Researcher: A phenylalanine near the N-terminus of the target, an AbiV family abortive infection protein, is where the third and fourth helices of this 64-residue minibinder converge.

The target sequence is MKNDLHFMCKIFSKRQAEQLKSLNILSENNYNDLILVARSMFEGSIYLANSIKDKDMCLRWRLYSVLHDKKRMDKEGNAPPEIVDMINKWLPEIDRLFKKKNGEYQKNWHGKTIKDLAANAGDEFLHFYNNYYSLMSEYHHWDTAAFGKRYKINENYIDEIKSEEVELERVLAMSMALSSAFATFNLSQKILNSTRNEKLAGLESELKNIPGTITKTISISP

The starting binder is MTLVELLLSGKPPTPEDQEAIAAFFEQARQLGDALDDRWENDIGATREDAEEAGEPIAYIFLYR

Structure prediction before any mutation:
């Protein structure tokens, strides 16, 4: 019996801390791509919250690389022997977890929408989806609606649009990102039964005192 | 007024709001730095964690 959820907690927490550093660098230079990082941090928090509630969700996360290797092997006609052995060993679980009724494999590891994952994670996560995450969806698209919010052409050159609305969106994105990081850390500490939570609690208290945001402690189900 | 309400109102931030926004980003930066230091010292995935997580974790993170 292996402890994949404990590993998930630890590696997700590390990624959240690293992405928060990326956010700070991007915000110092007013780069709007911080919004993309913030959305990724929210997704990580709901992935962990759902994996705590559903053991198959964590197992999907763990085994997804084997599905990816299977798809590559099927396309190329070969793979290293150790990869073939891994695929064959786990194929029954791969089919159980990822194979749809039409015989095709799922395109992502969780098989759900972000909204559904947020709703299942809890009311506070759904609140962030509805009021933060969903308002920012246009920034990652590569269509003219999204580019029209980023750029303006003046005479013969392209300028980035700077407005107070975009600045407020960056603040909302940072608020969502901080809340998502602390949700991940709190979930992880509870699962890991960590005794080193006083320093983190102090940092979480500082988060609640940051002006210009409404931040709530995200509840963890037993 | 929440930040969401301010954004949806279309009102420009006051100079006081702009100062608060700058302070917010500075505090967020300091928290990020403190979290990174804490992660190195308090919470992290080890080789043993990867070994105990089950296949294919050890293969992916240690051996491939």
């Amino acid at each position: 019996m292996k402890n994949d959820l404990h590993f998930m907690c630890k590696i997700f927490s590390k990624r959240q801390a690293e992405q928060l550093k990326s956010l700070n660098i991007l915000s110092e230079n007013n780069y709007n791509d911080l919004i993309l990082v913030a959305r990724s941090m929210f997704e990580g928090s709901i992935y962990l919250a759902n994996s705590i509630k559903d053991k198959d969700m964590c197992l999907r996360w763990r085994l997804y690389s084997v599905l990816h290797d299977k798809k590559r092997m099927d396309k190329e006609g070969n793979a290293p022997p150790e990869i073939v052995d891994m695929i064959n060993k786990w194929l029954p679980e791969i089919d159980r977890l990822f194979k749809k009724k039409n015989g095709e494999y799922q395109k992502n590891w969780h098989g759900k929408t972000i909204k559904d994952l947020a709703a299942n994670a809890g009311d506070e996560f759904l609140h962030f989806y509805n009021n933060y995450y969903s308002l920012m969806s246009e920034y990652h698209h590569w269509d003219t609606a999204a580019f029209g919010k980023r750029y303006k052409i003046n005479e013969n050159y392209i300028d980035e649009i700077k407005s107070e609305e975009v600045e407020l969106e960056r603040v909302l994105a940072m608020s969502m990102a901080l809340s998502s990081a602390f949700a991940t850390f709190n979930l992880s500490q509870k699962i890991l039964n960590s005794t080193r939570n006083e320093k983190l609690a102090g940092l979480e208290s500082e988060l609640k005192n940051i002006p210009g945001t409404i931040t709530k402690t995200i509840s963890i189900s037993p | 007024m929440t930040l969401v309400e301010l954004l949806l109102s279309g009102k420009p931030p006051t100079p006081e709001d702009q100062e608060a926004i700058a302070a917010f980003f500075e505090q967020a930066r300091q928290l990020g730095d403190a979290l990174d230091d804490r992660w190195e010292n308090d919470i992290g995935a080890t080789r043993e964690d990867a070994e105990e997580a089950g296949e294919p974790i050890a293969y992916i993170f240690l051996y491939r």

Modeller: Every structure and outcome here is a computed prediction, and none is a measurement. Edited positions always belong to the binder, and the residues they touch belong to the target. Each mutant is compared with the incumbent, the best design so far.

Researcher: Take Leu3 to His, Arg29 to Ile and Gly32 to Asn. In helix 1, Leu3 rests on Val171 and Leu172. In helix 2, Arg29 hydrogen-bonds to target Asn24 through the backbone, and Gly32 grazes Leu20 and Asn24.

Modeller: The calculation strongly disfavors this mutant. It has no reliable placement on the target, so neither new contacts nor a culprit can be identified.

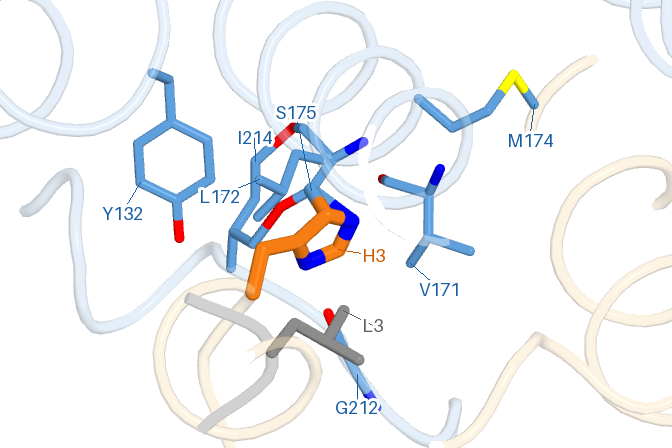
Leu3 to His near target Val171 and Leu172, with the old side chain gray, the new one orange and target residues blue. Dashes in these pictures mark polar contacts in a single prediction; the text counts only contacts that most of the models share.

Researcher: What about Pro13 to Ser, Phe24 to Asn and Glu51 to Met? The loop proline touches Glu164 and Leu168, and Phe24 in helix 2 covers Val171, Met174, Ser175 and Ile210. Glu51 in helix 3 has no steady partner.

Modeller: Predicted affinity increases, making this the incumbent. Binder Ser13 hydrogen-bonds to Glu164, while the new Asn24 and Met51 make no lasting contact. The serine may help, but no edit can be credited alone.

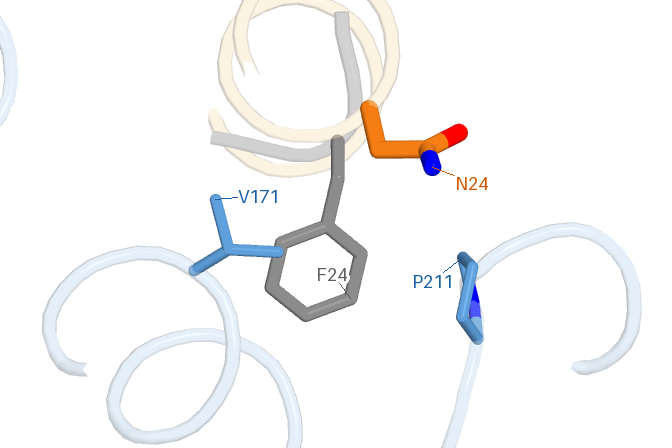
Phe24 to Asn near target Val171 and Pro211, with the old binder overlaid on the new pose.

Researcher: And Arg38 to Tyr, where the helix 2 arginine lies against Leu203?

Modeller: It ranks better and is carried forward. Tyrosine packs against Phe185, Asn197, Lys199 and Leu200 and hydrogen-bonds to Gln189 and Asn197. Binder Leu31 and Leu35 also gain contact with Phe182. A ring probably suits this partly nonpolar patch better than a positive charge near Lys199.

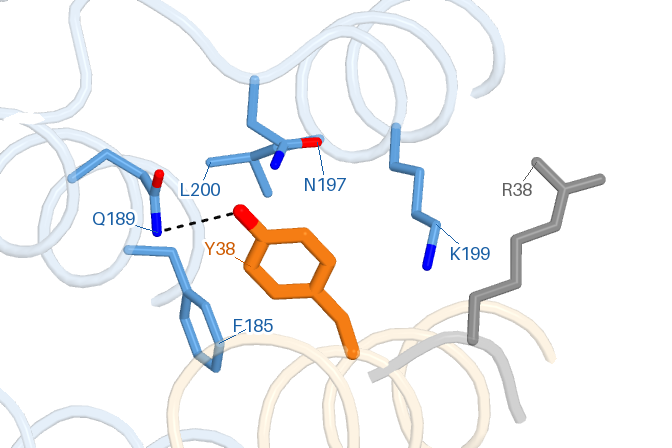
Arg38 to Tyr among target Phe185, Gln189, Asn197, Lys199 and Leu200, with the old binder overlaid on the new pose.

Researcher: Consider Leu3 to Arg, Glu40 to Leu and Ala53 to Ser. Leu3 now touches Ile214, Glu40 in helix 2 brushes Lys14, and Ala53 in helix 3 sits on Phe7.

Modeller: This mutant ranks worse. Arg3 finds no stable partner, Leu40 meets Lys21, and Ser53 keeps Phe7 while adding a backbone hydrogen bond with Arg62. Lost nonpolar packing in helix 1, including binder Leu7 on Val171, may contribute.

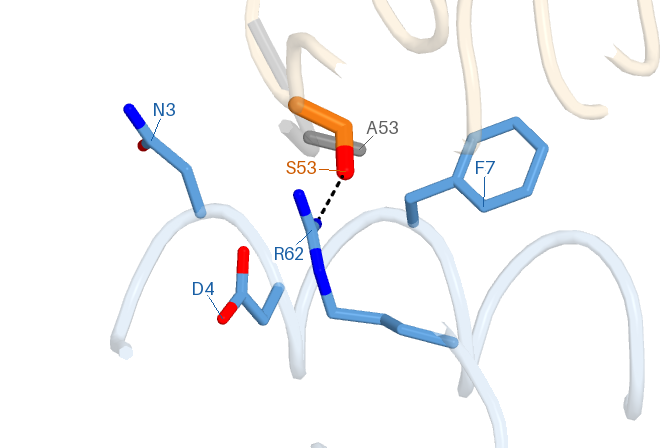
Ala53 to Ser near target Asn3, Asp4, Phe7 and Arg62.

Researcher: How does Leu31 to Glu fare? This helix 2 leucine nestles among Phe182, Leu203 and Leu207.

Modeller: Predicted affinity decreases sharply. The binder adopts a different pose, with no consistent contact from Glu31. The likely reason is the cost of burying a charge among hydrophobic side chains.

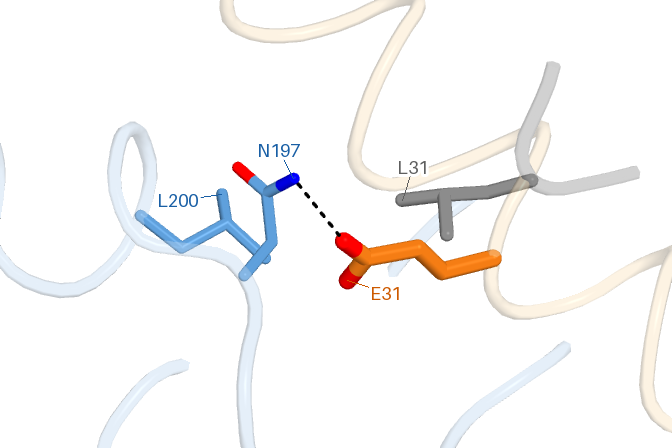
Leu31 to Glu with target Asn197 and Leu200, the old binder overlaid on the new pose.

Researcher: And Asp49 to Tyr? The aspartate, in helix 3, forms a salt bridge with Lys10.

Modeller: The calculation disfavors it. Tyrosine reaches His6, Phe7, Lys10 and Leu192, but the pose shifts and binder Gln27 leaves Ile210. The added packing apparently cannot make up for the lost charge pair and the displacement.

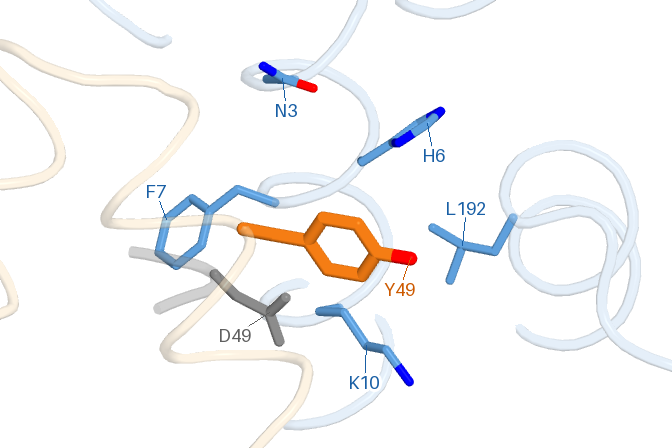
Asp49 to Tyr near target His6, Phe7, Lys10 and Leu192.

Researcher: What of Tyr38 to Phe? Tyrosine packs into the Phe185 and Leu200 patch and hydrogen-bonds to Gln189 and Asn197.

Modeller: The calculation favors it, and it becomes the incumbent. Phe38 packs against Phe185, Gln189, Lys199 and Leu200 without those hydrogen bonds, suggesting that the ring is what matters. Elsewhere, binder Asn24 gains a hydrogen bond to the Ile214 backbone and binder Asp33 pairs with Lys21, although binder Asp42 loses its salt bridge to Lys199.

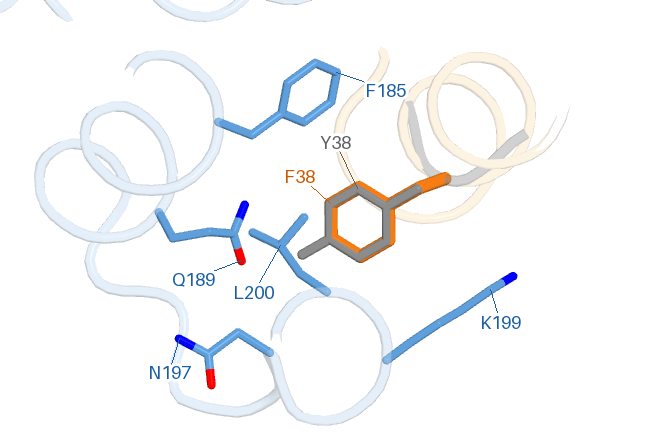
Tyr38 to Phe among target Phe185, Gln189, Asn197, Lys199 and Leu200.

Researcher: Take Phe25 to Tyr, Arg29 to Lys and Asp36 to Leu, all in helix 2. Phe25 contacts Ser27, Arg170, Val171 and Met174, Arg29 now leans on Glu28, and Asp36 forms salt bridges with Lys14 and Lys21.

Modeller: It ranks far worse, and the pose moves. Tyr25 keeps the packing and adds hydrogen bonds to Asn30 and the Ser27 backbone. Lys29 touches Ser27, and Leu36 meets Leu20 and Lys21. Losing the salt bridges could be costly, as could replacing the arginine.

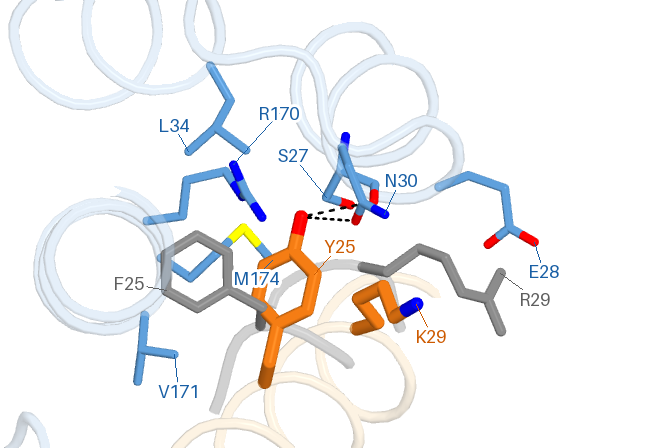
Phe25 to Tyr and Arg29 to Lys near target Ser27, Glu28, Asn30, Arg170, Val171 and Met174, with the old binder overlaid on the new pose.

Researcher: What about Arg29 to Ser, Leu35 to Met and Gly54 to Ile? Arg29 touches Glu28, Leu35 in helix 2 lies on Phe182 and Phe185, and the loop glycine skims Arg62.

Modeller: There is a large decrease in predicted affinity. No dependable pose emerges, so contacts cannot explain it. A branched side chain might strain a turn that had glycine, but the edits cannot be separated.

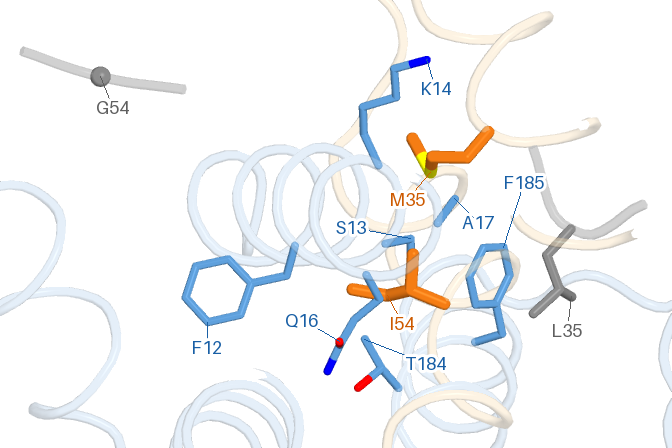
Leu35 to Met and Gly54 to Ile laid onto the incumbent's pose, with target Ser13, Lys14, Ala17 and Phe185.

Researcher: And Gly44 to Gln, in the loop after helix 2, where glycine only just reaches Lys10?

Modeller: This is heavily disfavored by the calculation. Glutamine also just grazes Lys10, yet the pose shifts and helix 1 rearranges its contacts. Local contacts offer no explanation; perhaps the turn needs backbone angles that glycine adopts most easily.

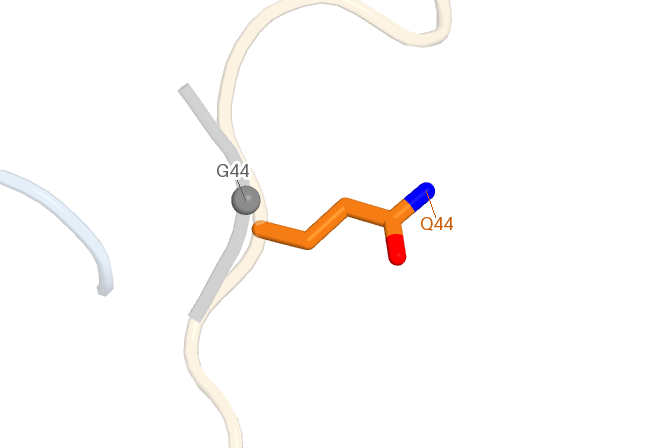
Gly44 to Gln, with no target residue close enough to be drawn.

Researcher: What happens with binder Asn24 to Leu? The asparagine hydrogen-bonds to the backbone of Gly212 and Ile214 and packs against Thr213 and Ile214.

Modeller: The mutant ranks worse. Leucine contacts Val171, Met174 and Leu178, partly recalling the original phenylalanine, while binder Val4 loses Ile214 and Gln27 loses Ile210. Holding the target's C-terminal loop by its backbone seems worth more here than extra hydrophobic packing.

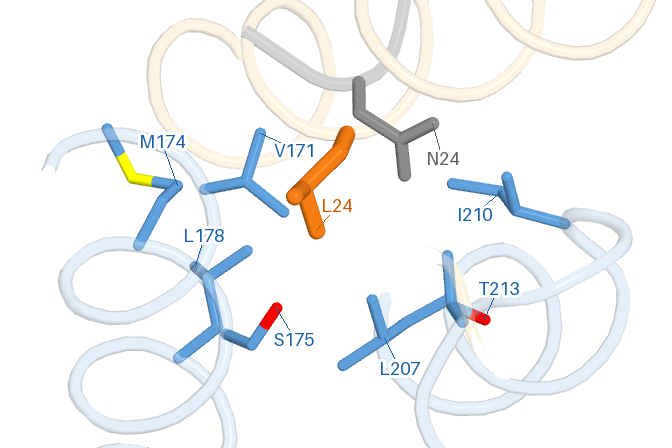
Binder Asn24 to Leu near target Val171, Met174, Leu178 and Thr213.

Researcher: Consider Gln27 to Lys, Ala28 to Ser and Phe38 to Trp in helix 2. Gln27 touches Leu207 and Ile210. Ala28 packs on Met174 and Leu178, with a backbone hydrogen bond to target Asn24, and Phe38 occupies the Phe185 patch.

Modeller: Predicted affinity decreases. Lys27 adds a salt bridge to Glu206, and Ser28 another hydrogen bond to target Asn24. Trp38 keeps Phe185 and Leu200 but exchanges Gln189 and Lys199 for target Ser13, Ser188 and Asn197. Binder Leu31 loses Leu207, so the larger ring may nudge the helix, though its effect is not isolated.

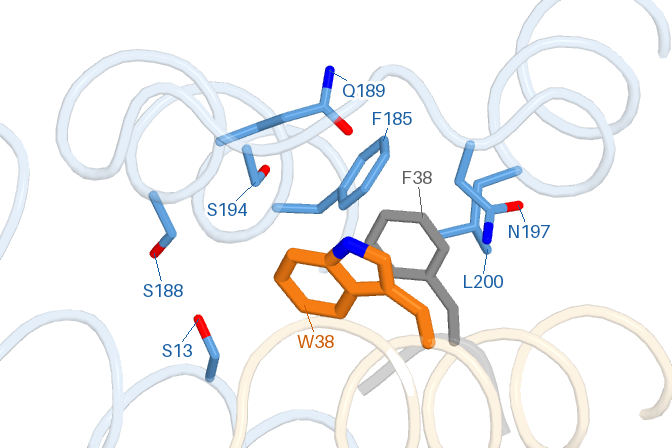
Phe38 to Trp among target Ser13, Phe185, Ser188, Asn197 and Leu200.

Researcher: And Arg29 to Thr alone, where arginine rests against Glu28?

Modeller: That ranks much worse. Threonine hardly reaches Ser27 and Met174, and the pose shifts. Arginine's reach and charge may suit Glu28, and threonine is a poorer helix former. Lysine, also long and positive, appears only alongside other edits, so the essential property remains uncertain.

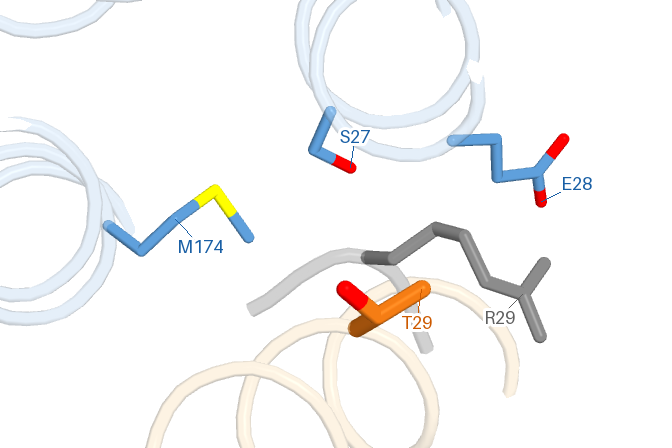
Arg29 to Thr near target Ser27, Glu28 and Met174, with the old binder overlaid on the new pose.

Researcher: What about Leu7 to Tyr, Leu31 to Thr and Ala50 to Trp? Leu7 in helix 1 touches Val171, Leu31 sits among Phe182, Leu203 and Leu207, and Ala50 in helix 3 lies on Phe7.

Modeller: The calculation strongly disfavors the combination. Tyr7 contacts Leu135, Leu168 and Leu172 and hydrogen-bonds to Glu169, while Trp50 stays on Phe7. Thr31 keeps Phe182 but trades Leu203 and Leu207 for Leu20 and Leu178. As with glutamate, a polar residue may suit that site poorly, although either new ring could contribute.

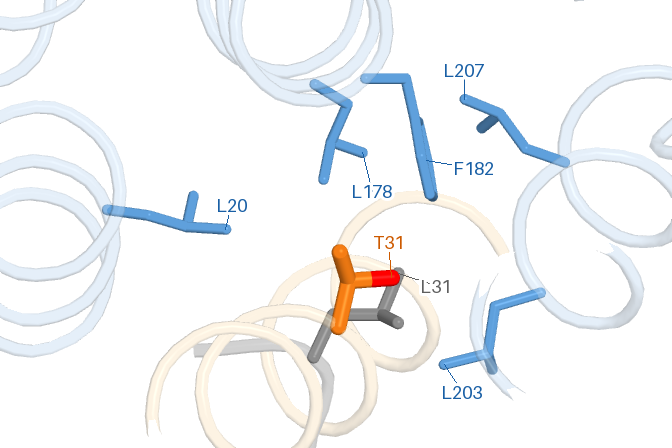
Leu31 to Thr among target Leu20, Leu178, Phe182, Leu203 and Leu207.

Researcher: Take Gln27 to Lys, Asp49 to Tyr and Glu52 to Gln. Gln27 touches Leu207 and Ile210, Asp49 pairs with Lys10, and Glu52 in helix 3 has a backbone hydrogen bond with Asn3.

Modeller: Predicted affinity decreases steeply, with a shifted pose. Lys27 scarcely meets Ile210, Tyr49 lies on target Ser13 and Leu192, and Gln52 makes a backbone hydrogen bond with Lys10. Tyr49 is already disfavored alone, and removing another negative charge nearby may compound the loss.

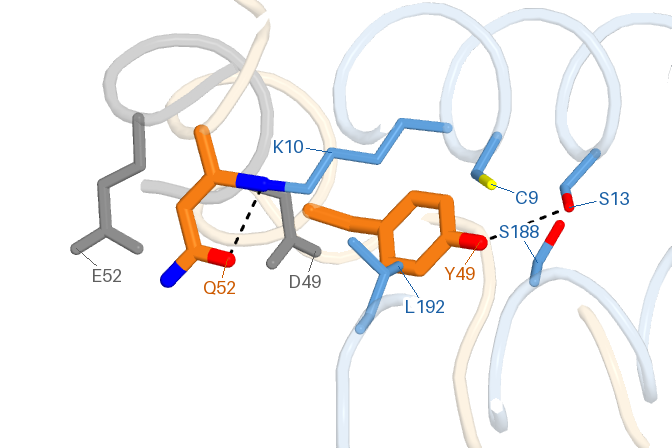
Asp49 to Tyr and Glu52 to Gln near target Lys10, Ser13 and Leu192, with the old binder overlaid on the new pose.

Researcher: Which design is best overall?

Modeller: The one carrying Pro13 to Ser, Phe24 to Asn, Arg38 to Phe and Glu51 to Met. It ranks far better than the start, with a confidently predicted interface.

Its sequence is MTLVELLLSGKPSTPEDQEAIAANFEQARQLGDALDDFWENDIGATREDAMEAGEPIAYIFLYR

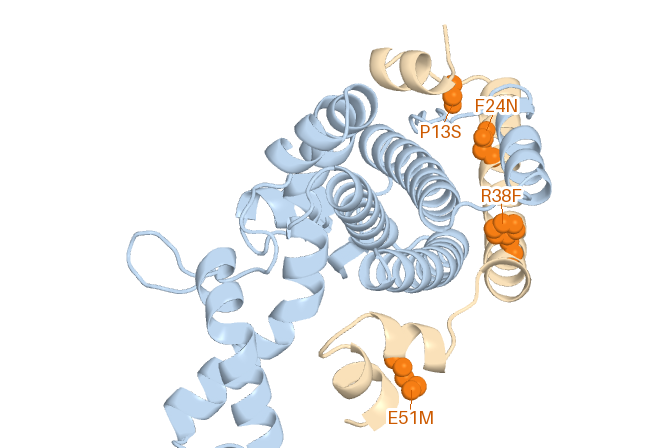
The final complex, with the target pale blue, the binder pale orange and side chains that differ from the start as orange spheres.

Researcher: So what does this target want from a binder?

Modeller: The predictions favor a helix 2 with hydrophobic anchors: Leu31 among Phe182, Leu203 and Leu207, and Phe38, ahead of tyrosine or arginine, against Phe185 and Leu200. They also favor binder Asn24 bonding to the target's C-terminal backbone, Arg29 beside Glu28, Asp49 paired with Lys10, and glycine at 44.

Other modelled contacts have less direct support. Binder Phe25 covers Val171 and Met174, Leu35 lies on Phe182 and Phe185, and acidic residues at 33, 36 and 40 face Lys14 and Lys21. Binder Ala50, Ala53, Ile57 and Phe61 surround target Phe7.

The predictions argue against burying a charge at 31, putting threonine at 29 or glutamine at 44, and trading the polar contacts at 24 and 49 for hydrophobic bulk.